Scientist: The target is the bacterial large ribosomal subunit protein bL9.

Target sequence: MKLILQEKVANLGNIGDQVVVKPGYARNFLLPLGKAVPATPEHIAEFEKQRAELEKAAAELLAKAKARAKKLEDKSFKITANASDEGRLFGSIGPREIAQAITEAGIEIEKREVDLSQGPIRQVGEYEVPLRLHTDVSVNVKIEVAPENSNS

Starting binder: SPEDEFEELIKYLEKKYPSERVERLAEEVRREFEELVREGGMSEAELEREMMYLLLQLLFQIKRSQ

Predicted starting complex, target first:
Amino acid sequence: MKLILQEKVANLGNIGDQVVVKPGYARNFLLPLGKAVPATPEHIAEFEKQRAELEKAAAELLAKAKARAKKLEDKSFKITANASDEGRLFGSIGPREIAQAITEAGIEIEKREVDLSQGPIRQVGEYEVPLRLHTDVSVNVKIEVAPENSNS
Amino acid sequence: SPEDEFEELIKYLEKKYPSERVERLAEEVRREFEELVREGGMSEAELEREMMYLLLQLLFQIKRSQ
């Protein structure tokens, strides 16, 4: 008997898997407990429609991330901050400030997408900062941190 | 990250099918995914696959709403 699983079933498969089982197992366990339905053309089509909807949403998220990465490729962004004569910032530059600078330049980036694994920037200079836009999409941007008041 | 993708997709489903029932179902799926992440031992590809199964289960339960 050919069935589509409605939930994970140990040693058999996961939701949406089409399986062939002995008729007794289907009639006495899987079907009565709602763990599967018959693999009719209507049930197959309904499940494939639901799978396609979710896959389309996931593909759109990936496509949006790739489009943002392309706009960011080879870009640099300048952030000015108060610094000492030696270039030490009075505060620090973190993911929020970087995301805000990039967003103000026309590409929407959230602070959670900015990877500052080495911690906040506390010195003027040039930095290469990874942006994690999606599990499969990362892009590096250049961040120039410059003093707002130059005393040299 | 798989966690960020999970949250965006589950919010997509909550927005498309707004109801108290869907909110409760989504919360259960969130807890299940959080447990998978906390347990560890999965590659990102494995975690992605489990995420998609959980979201499919949620979508199917939403559509079964009678």
């Amino acid at each position: 008997m050919k069935l589509i699983l409605q939930e994970k079933v140990a040693n058999l498969g996961n939701i949406g898997d089409q399986v062939v089982v002995k008729p007794g197992y289907a009639r006495n366990f899987l079907l009565p407990l709602g763990k599967a339905v018959p693999a009719t053309p209507e049930h197959i089509a309904e499940f494939e429609k639901q799978r396609a909807e979710l896959e389309k949403a996931a593909a759109e998220l990936l496509a949006k991330a790739k489009a943002r990465a392309k706009k960011l490729e080879d870009k640099s962004f300048k952030i000015t901050a108060n610094a000492s004569d030696e270039g030490r910032l009075f505060g620090s530059i973190g993911p929020r400030e970087i995301a805000q600078a990039i967003t103000e330049a026309g590409i929407e980036i959230e602070k959670r997408e900015v990877d500052l694994s080495q911690g906040p920037i506390r010195q003027v200079g040039e930095y290469e900062v990874p942006l994690r836009l999606h599990t499969d999409v990362s892009v590096n941007v250049k961040i120039e941190v410059a003093p707002e008041n130059s005393n040299s | 990250s798989p966690e960020d993708e999970f949250e965006e997709l589950i919010k997509y489903l909550e927005k498309k099918y707004p109801s108290e029932r869907v909110e409760r179902l989504a919360e259960e799926v969130r807890r299940e995914f959080e447990e998978l992440v906390r347990e560890g031992g999965m590659s990102e590809a494995e975690l992605e696959r489990e995420m998609m199964y959980l979201l499919l289960q949620l979508l199917f339960q939403i559509k079964r709403s009678q």

Colleague: Every structure and outcome here is a prediction, and no affinity has been measured.

Scientist: What does E48K do?

Colleague: Predicted affinity rises, so this mutant becomes the incumbent. Glu48, in the binder's third helix, only grazes the target's Thr135, whereas Lys48 forms a salt bridge with the target's Asp136. A positive charge probably suits this acidic spot. The binder's Glu5 also gains contacts with His134 and Thr135 on the target.

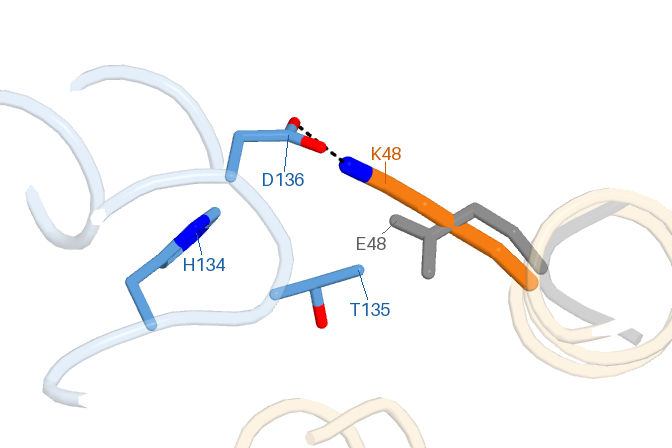
E48K beside His134, Thr135 and Asp136, with the old side chain gray, the new one orange and target residues blue. These views use one predicted model apiece and draw its polar contacts as dashes; the text counts only contacts that most of the models share.

Scientist: And Q57R/F60I, further along that helix?

Colleague: The pair is predicted to boost binding and is carried forward. Arg57 rests against the target's Glu7, which Gln57 hardly reaches. Phe60 lies on the target's Phe47 and Gln50, while Ile60 contacts Gln6, Ile15 and Phe47. The binder's Arg64 also gains a hydrogen bond to the target's Gly34 backbone. Either swap could be responsible.

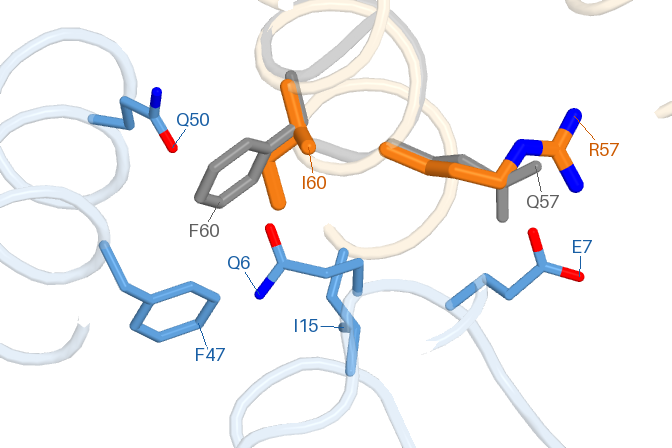
Q57R/F60I with the target's Gln6, Glu7, Ile15, Phe47 and Gln50.

Scientist: What about L55I/R57H?

Colleague: Predicted affinity is lower, so the incumbent stays. Ile55 touches the target's Leu54 just as leucine does, and His57 keeps the target's Glu7, even adding a hydrogen bond. Those contacts don't explain the drop, though losing arginine's positive charge might matter.

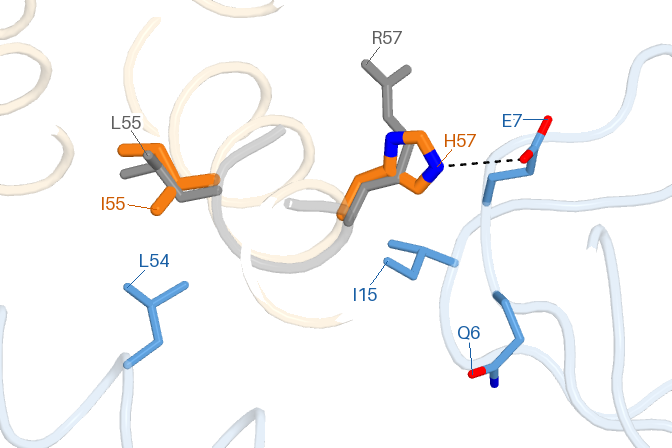
L55I/R57H near the target's Glu7 and Leu54.

Scientist: How does E5S/R57S fare?

Colleague: It is predicted to impair binding severely. In the first helix, Glu5 leans on the target's His134 and hydrogen-bonds to Thr135, but Ser5 only brushes them. Ser57 loses the target's Glu7. Serine seems too short at one or both sites.

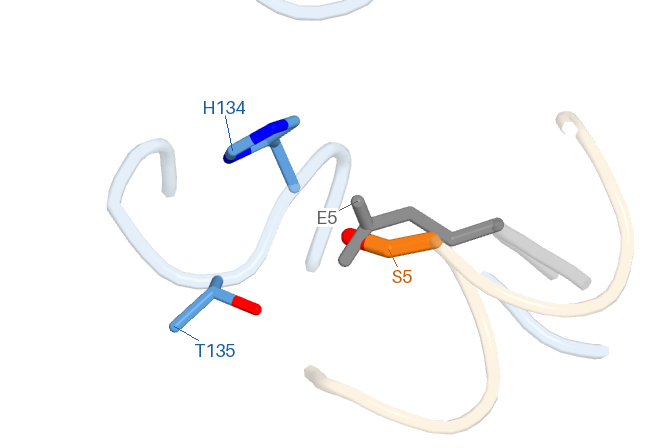
E5S beside the target's His134 and Thr135.

Scientist: What happens with S1T/L9E?

Colleague: Predicted affinity falls steeply. Thr1 preserves the backbone hydrogen bond to the target's Thr135. Glu9 sits where Leu9 does, against the target's Ala57, Ala58 and Leu61, and adds a hydrogen bond to the Ala58 backbone. Putting a charge on that nonpolar patch is the likelier cost.

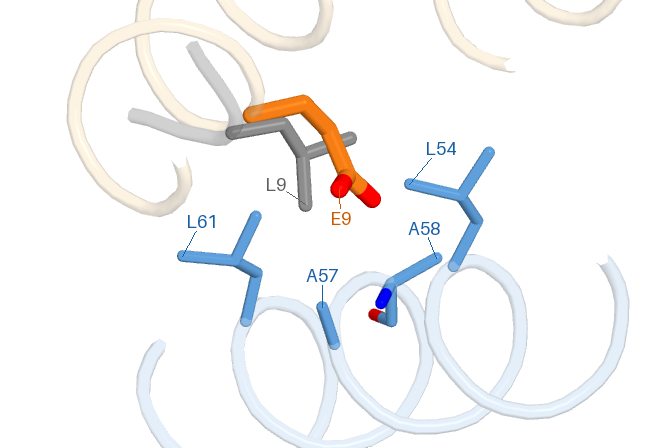
L9E with the target's Ala57, Ala58 and Leu61.

Scientist: And L9W/E44Y?

Colleague: That is predicted to be very harmful. Trp9 keeps leucine's partners and adds the target's Leu54, while Tyr44 gives up a salt bridge with the target's Arg132. The binder's Asp4 loses its bridge to the target's Arg112, and the binder's Lys11 comes near that like charge. The bulky indole may disturb the first helix, though it isn't tested alone.

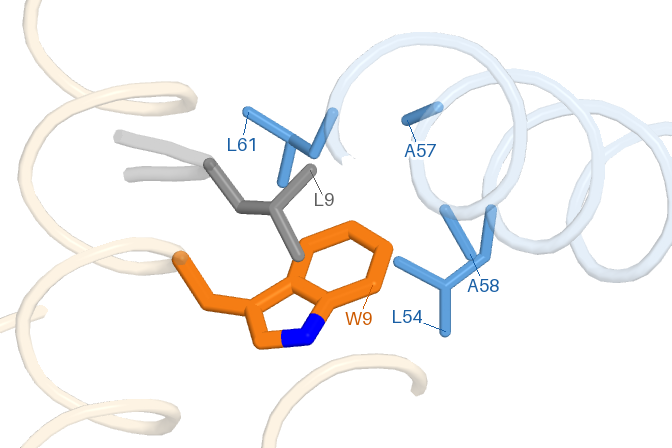
L9W with the target's Leu54, Ala57, Ala58 and Leu61.

Scientist: What does E44K do by itself?

Colleague: It is predicted to be harmless but no advance, so the incumbent keeps Glu44. Lys44 trades the bridge to the target's Arg132 for contact with Thr135. That bridge looks dispensable, so its loss probably doesn't explain the previous mutant's outcome.

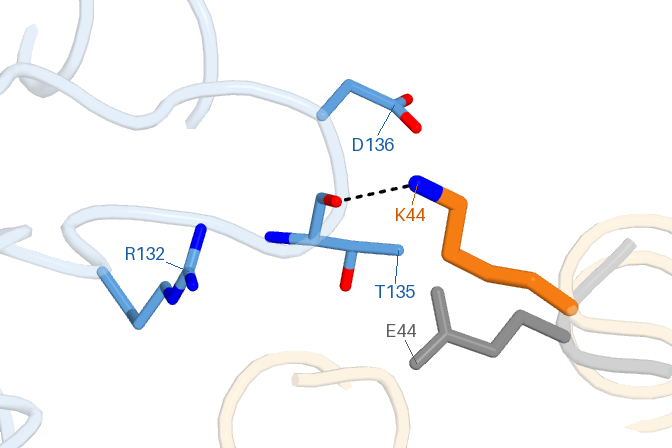
E44K near the target's Arg132, Thr135 and Asp136.

Scientist: Where does R57I/R64K land?

Colleague: Predicted affinity is much lower. Ile57 lies against the target's Ile15 instead of Glu7. In the binder's tail, Arg64 touches the target's Gly34 and hydrogen-bonds to its backbone, but Lys64 does neither and merely grazes Gln6. Two neighboring attachments go at once.

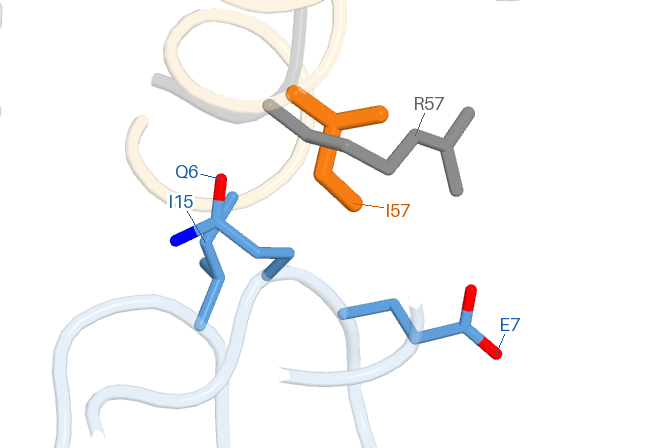
R57I with the target's Gln6, Glu7 and Ile15.

Scientist: How about P2S/R64K?

Colleague: It is predicted to diminish binding. Ser2 replaces proline's packing on the target's Thr135 with a backbone hydrogen bond, while the binder's Glu5 loses its own bond to that threonine. Lys64 keeps the hydrogen bond to the target's Gly34 this time, but not the packing. Either end of the binder could be at fault.

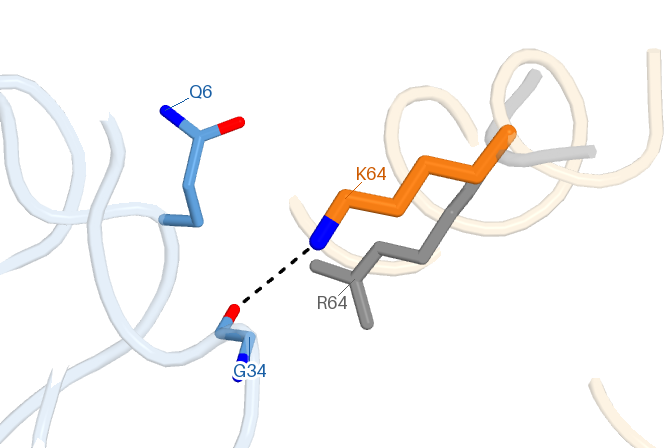
R64K near the target's Gln6 and Gly34.

Scientist: What comes of K48L/M52D?

Colleague: Predicted affinity falls. Leu48 cannot form the salt bridge to the target's Asp136. Met52 rests on the target's Leu54, whereas the short, charged Asp52 finds no lasting partner. Both losses plausibly contribute.

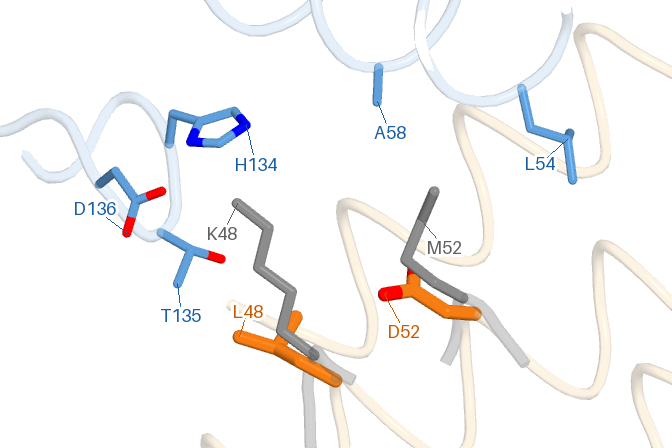
K48L/M52D near the target's Leu54 and Asp136.

Scientist: And L56Y?

Colleague: This swap is predicted to be harmful. Leu56 nestles among the target's Ile15, Phe47, Gln50 and Arg51. Tyr56 keeps only Arg51 of these, reaching Leu54 and hydrogen-bonding to Glu55 instead. The binder's Arg57 also loses the target's Glu7, and Arg64 its bond to Gly34, suggesting that the ring unsettles its neighbors.

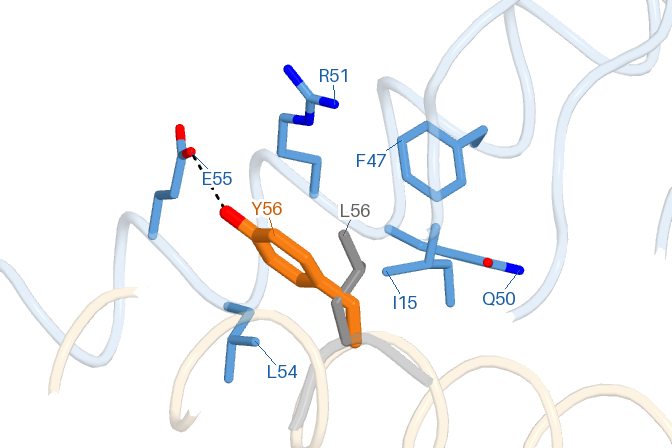
L56Y with the target's Ile15, Phe47, Gln50, Arg51, Leu54 and Glu55.

Scientist: What is the prediction for E5Q/L56F?

Colleague: Predicted affinity is far lower. Gln5 loses the hydrogen bond to the target's Thr135 and scarcely meets His134, so length alone may not suffice there. Phe56 retains all of leucine's partners and adds the target's Gly16, yet the binder's Arg57 again moves from the target's Glu7 to Ile15. The two effects can't be separated.

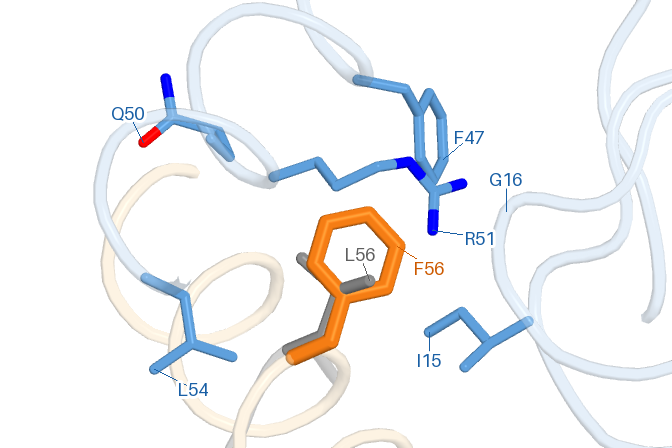
L56F with the target's Ile15, Gly16, Phe47, Gln50 and Arg51.

Scientist: What about P2S/Y17R?

Colleague: The pair is predicted to diminish binding greatly, and the binder shifts on the target. Tyr17, in the loop after the first helix, hydrogen-bonds to the target's Glu53. Arg17 holds no consistent contact, despite its complementary charge, and neither does Ser2. Tyrosine may help position the binder, but Pro2 is gone too.

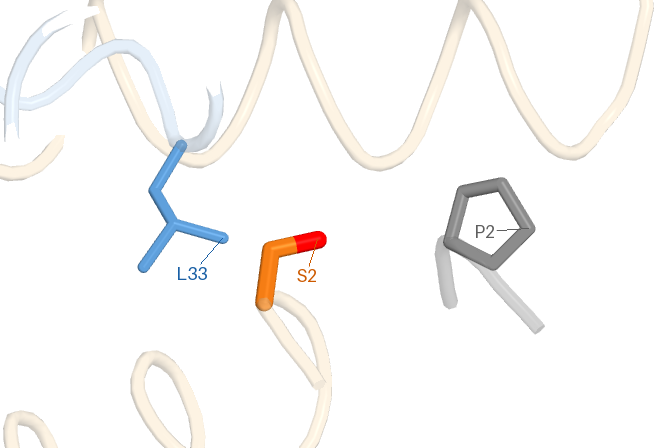
P2S near the target's Leu33, with the old binder superimposed on the new pose.

Scientist: And M52Q/L56Y?

Colleague: Predicted affinity falls sharply, and the binder changes position. Gln52 hardly reaches the target's Leu54. Tyr56 makes many contacts here, including a hydrogen bond to the target's Phe47 backbone, but the first helix loses links to the target's Arg112 and Thr135. This fares worse than L56Y alone, suggesting that methionine matters at position 52, at least alongside Tyr56.

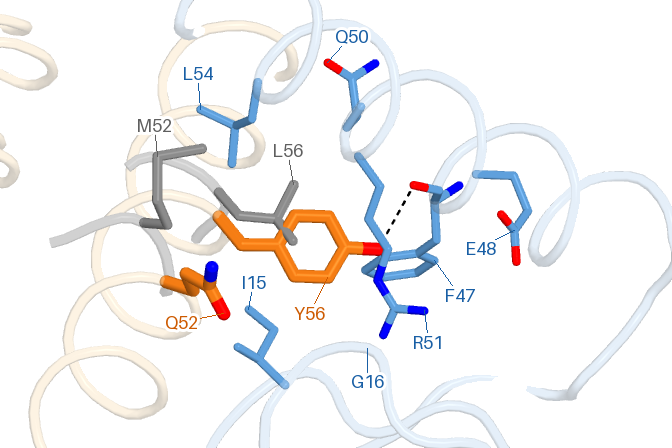
M52Q/L56Y with the target's Ile15, Phe47, Gln50, Arg51 and Leu54.

Scientist: How does Y12I/Y53D fare?

Colleague: It is predicted to improve binding and becomes the incumbent. Tyr12 hydrogen-bonds to the target's Glu53 and touches Ala57, whereas Ile12 settles against Leu61. Asp53 keeps tyrosine's contact with the target's Ile15 but drops Asn14, and the binder's Met52 gains the target's Ala58. Closer nonpolar packing may be the benefit, though neither swap is isolated.

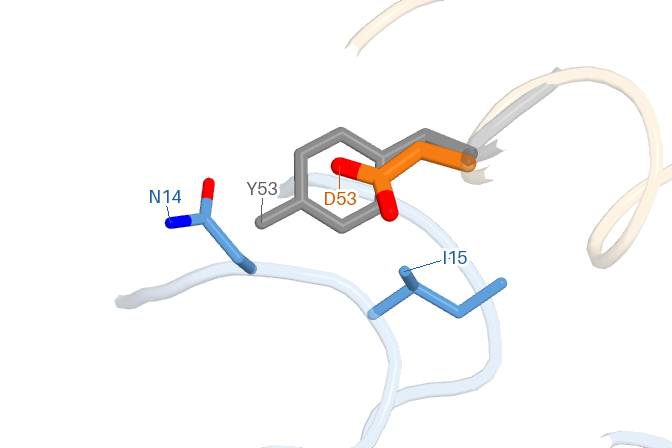
Y53D beside the target's Asn14 and Ile15.

Scientist: What does L56I do?

Colleague: It is predicted to impair binding, so Leu56 stays. Ile56 keeps the target's Ile15, Phe47 and Arg51 but exchanges Gln50 for Leu54, and the binder's Ile60 loses the target's Ile15. Isoleucine matches leucine in size but branches nearer the backbone, so shape appears to matter here.

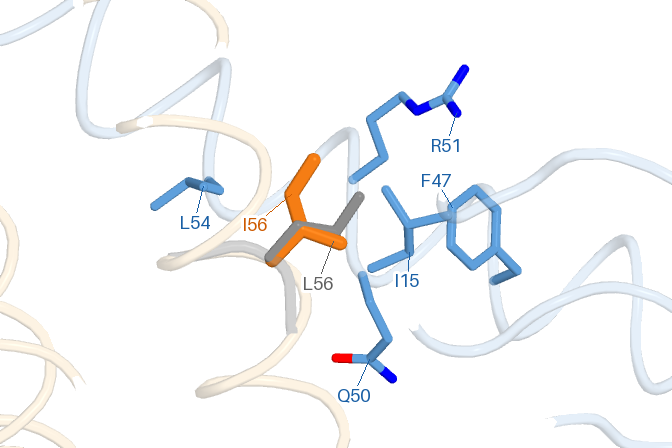
L56I with the target's Ile15, Phe47, Gln50, Arg51 and Leu54.

Scientist: Which design comes out best overall?

Colleague: The one carrying Y12I/E48K/Y53D/Q57R/F60I. Its predicted affinity is far higher than the starting binder's, and its interface is modelled with confidence.

Final binder: SPEDEFEELIKILEKKYPSERVERLAEEVRREFEELVREGGMSEAELKREMMDLLLRLLIQIKRSQ

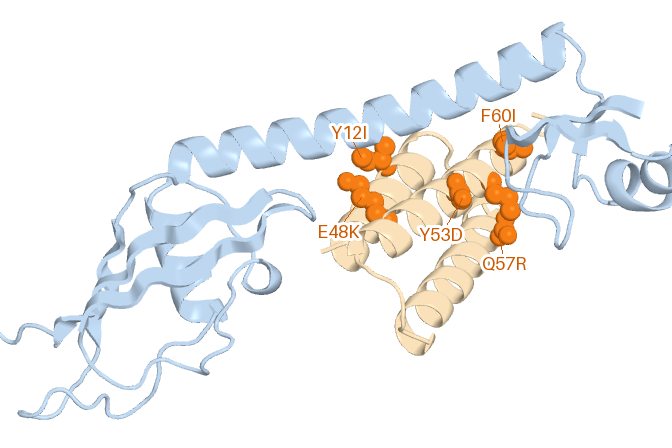
The final complex, with the target pale blue, the binder pale orange and side chains that differ from the start as orange spheres.

Scientist: So what does this target want from a binder?

Colleague: The predictions favor a nonpolar center made of medium-sized side chains. The binder's Leu9, Ile12, Met52 and Leu55 cover the target's helical face at Leu54, Ala57, Ala58 and Leu61. The binder's Leu56 and Ile60 fit around the target's Ile15 and Phe47, and leucine beats every alternative tried at 56.

Around that center, they favor polar groups that reach a partner. On the binder, that means Lys48 for the target's Asp136, Glu5 for His134 and Thr135, Tyr17 for Glu53, Arg57 for Glu7 and Arg64 for Gly34. Only Lys48 among these is supported by a lone swap. Position 44 tolerates either charge.

The predictions disfavor aromatic rings at binder positions 9 and 56, charged or polar replacements at 9 and 52, and short side chains at 5 and 57, though most of that evidence comes from paired swaps. An added contact or hydrogen bond is not enough in itself, especially when it comes at the expense of contacts elsewhere.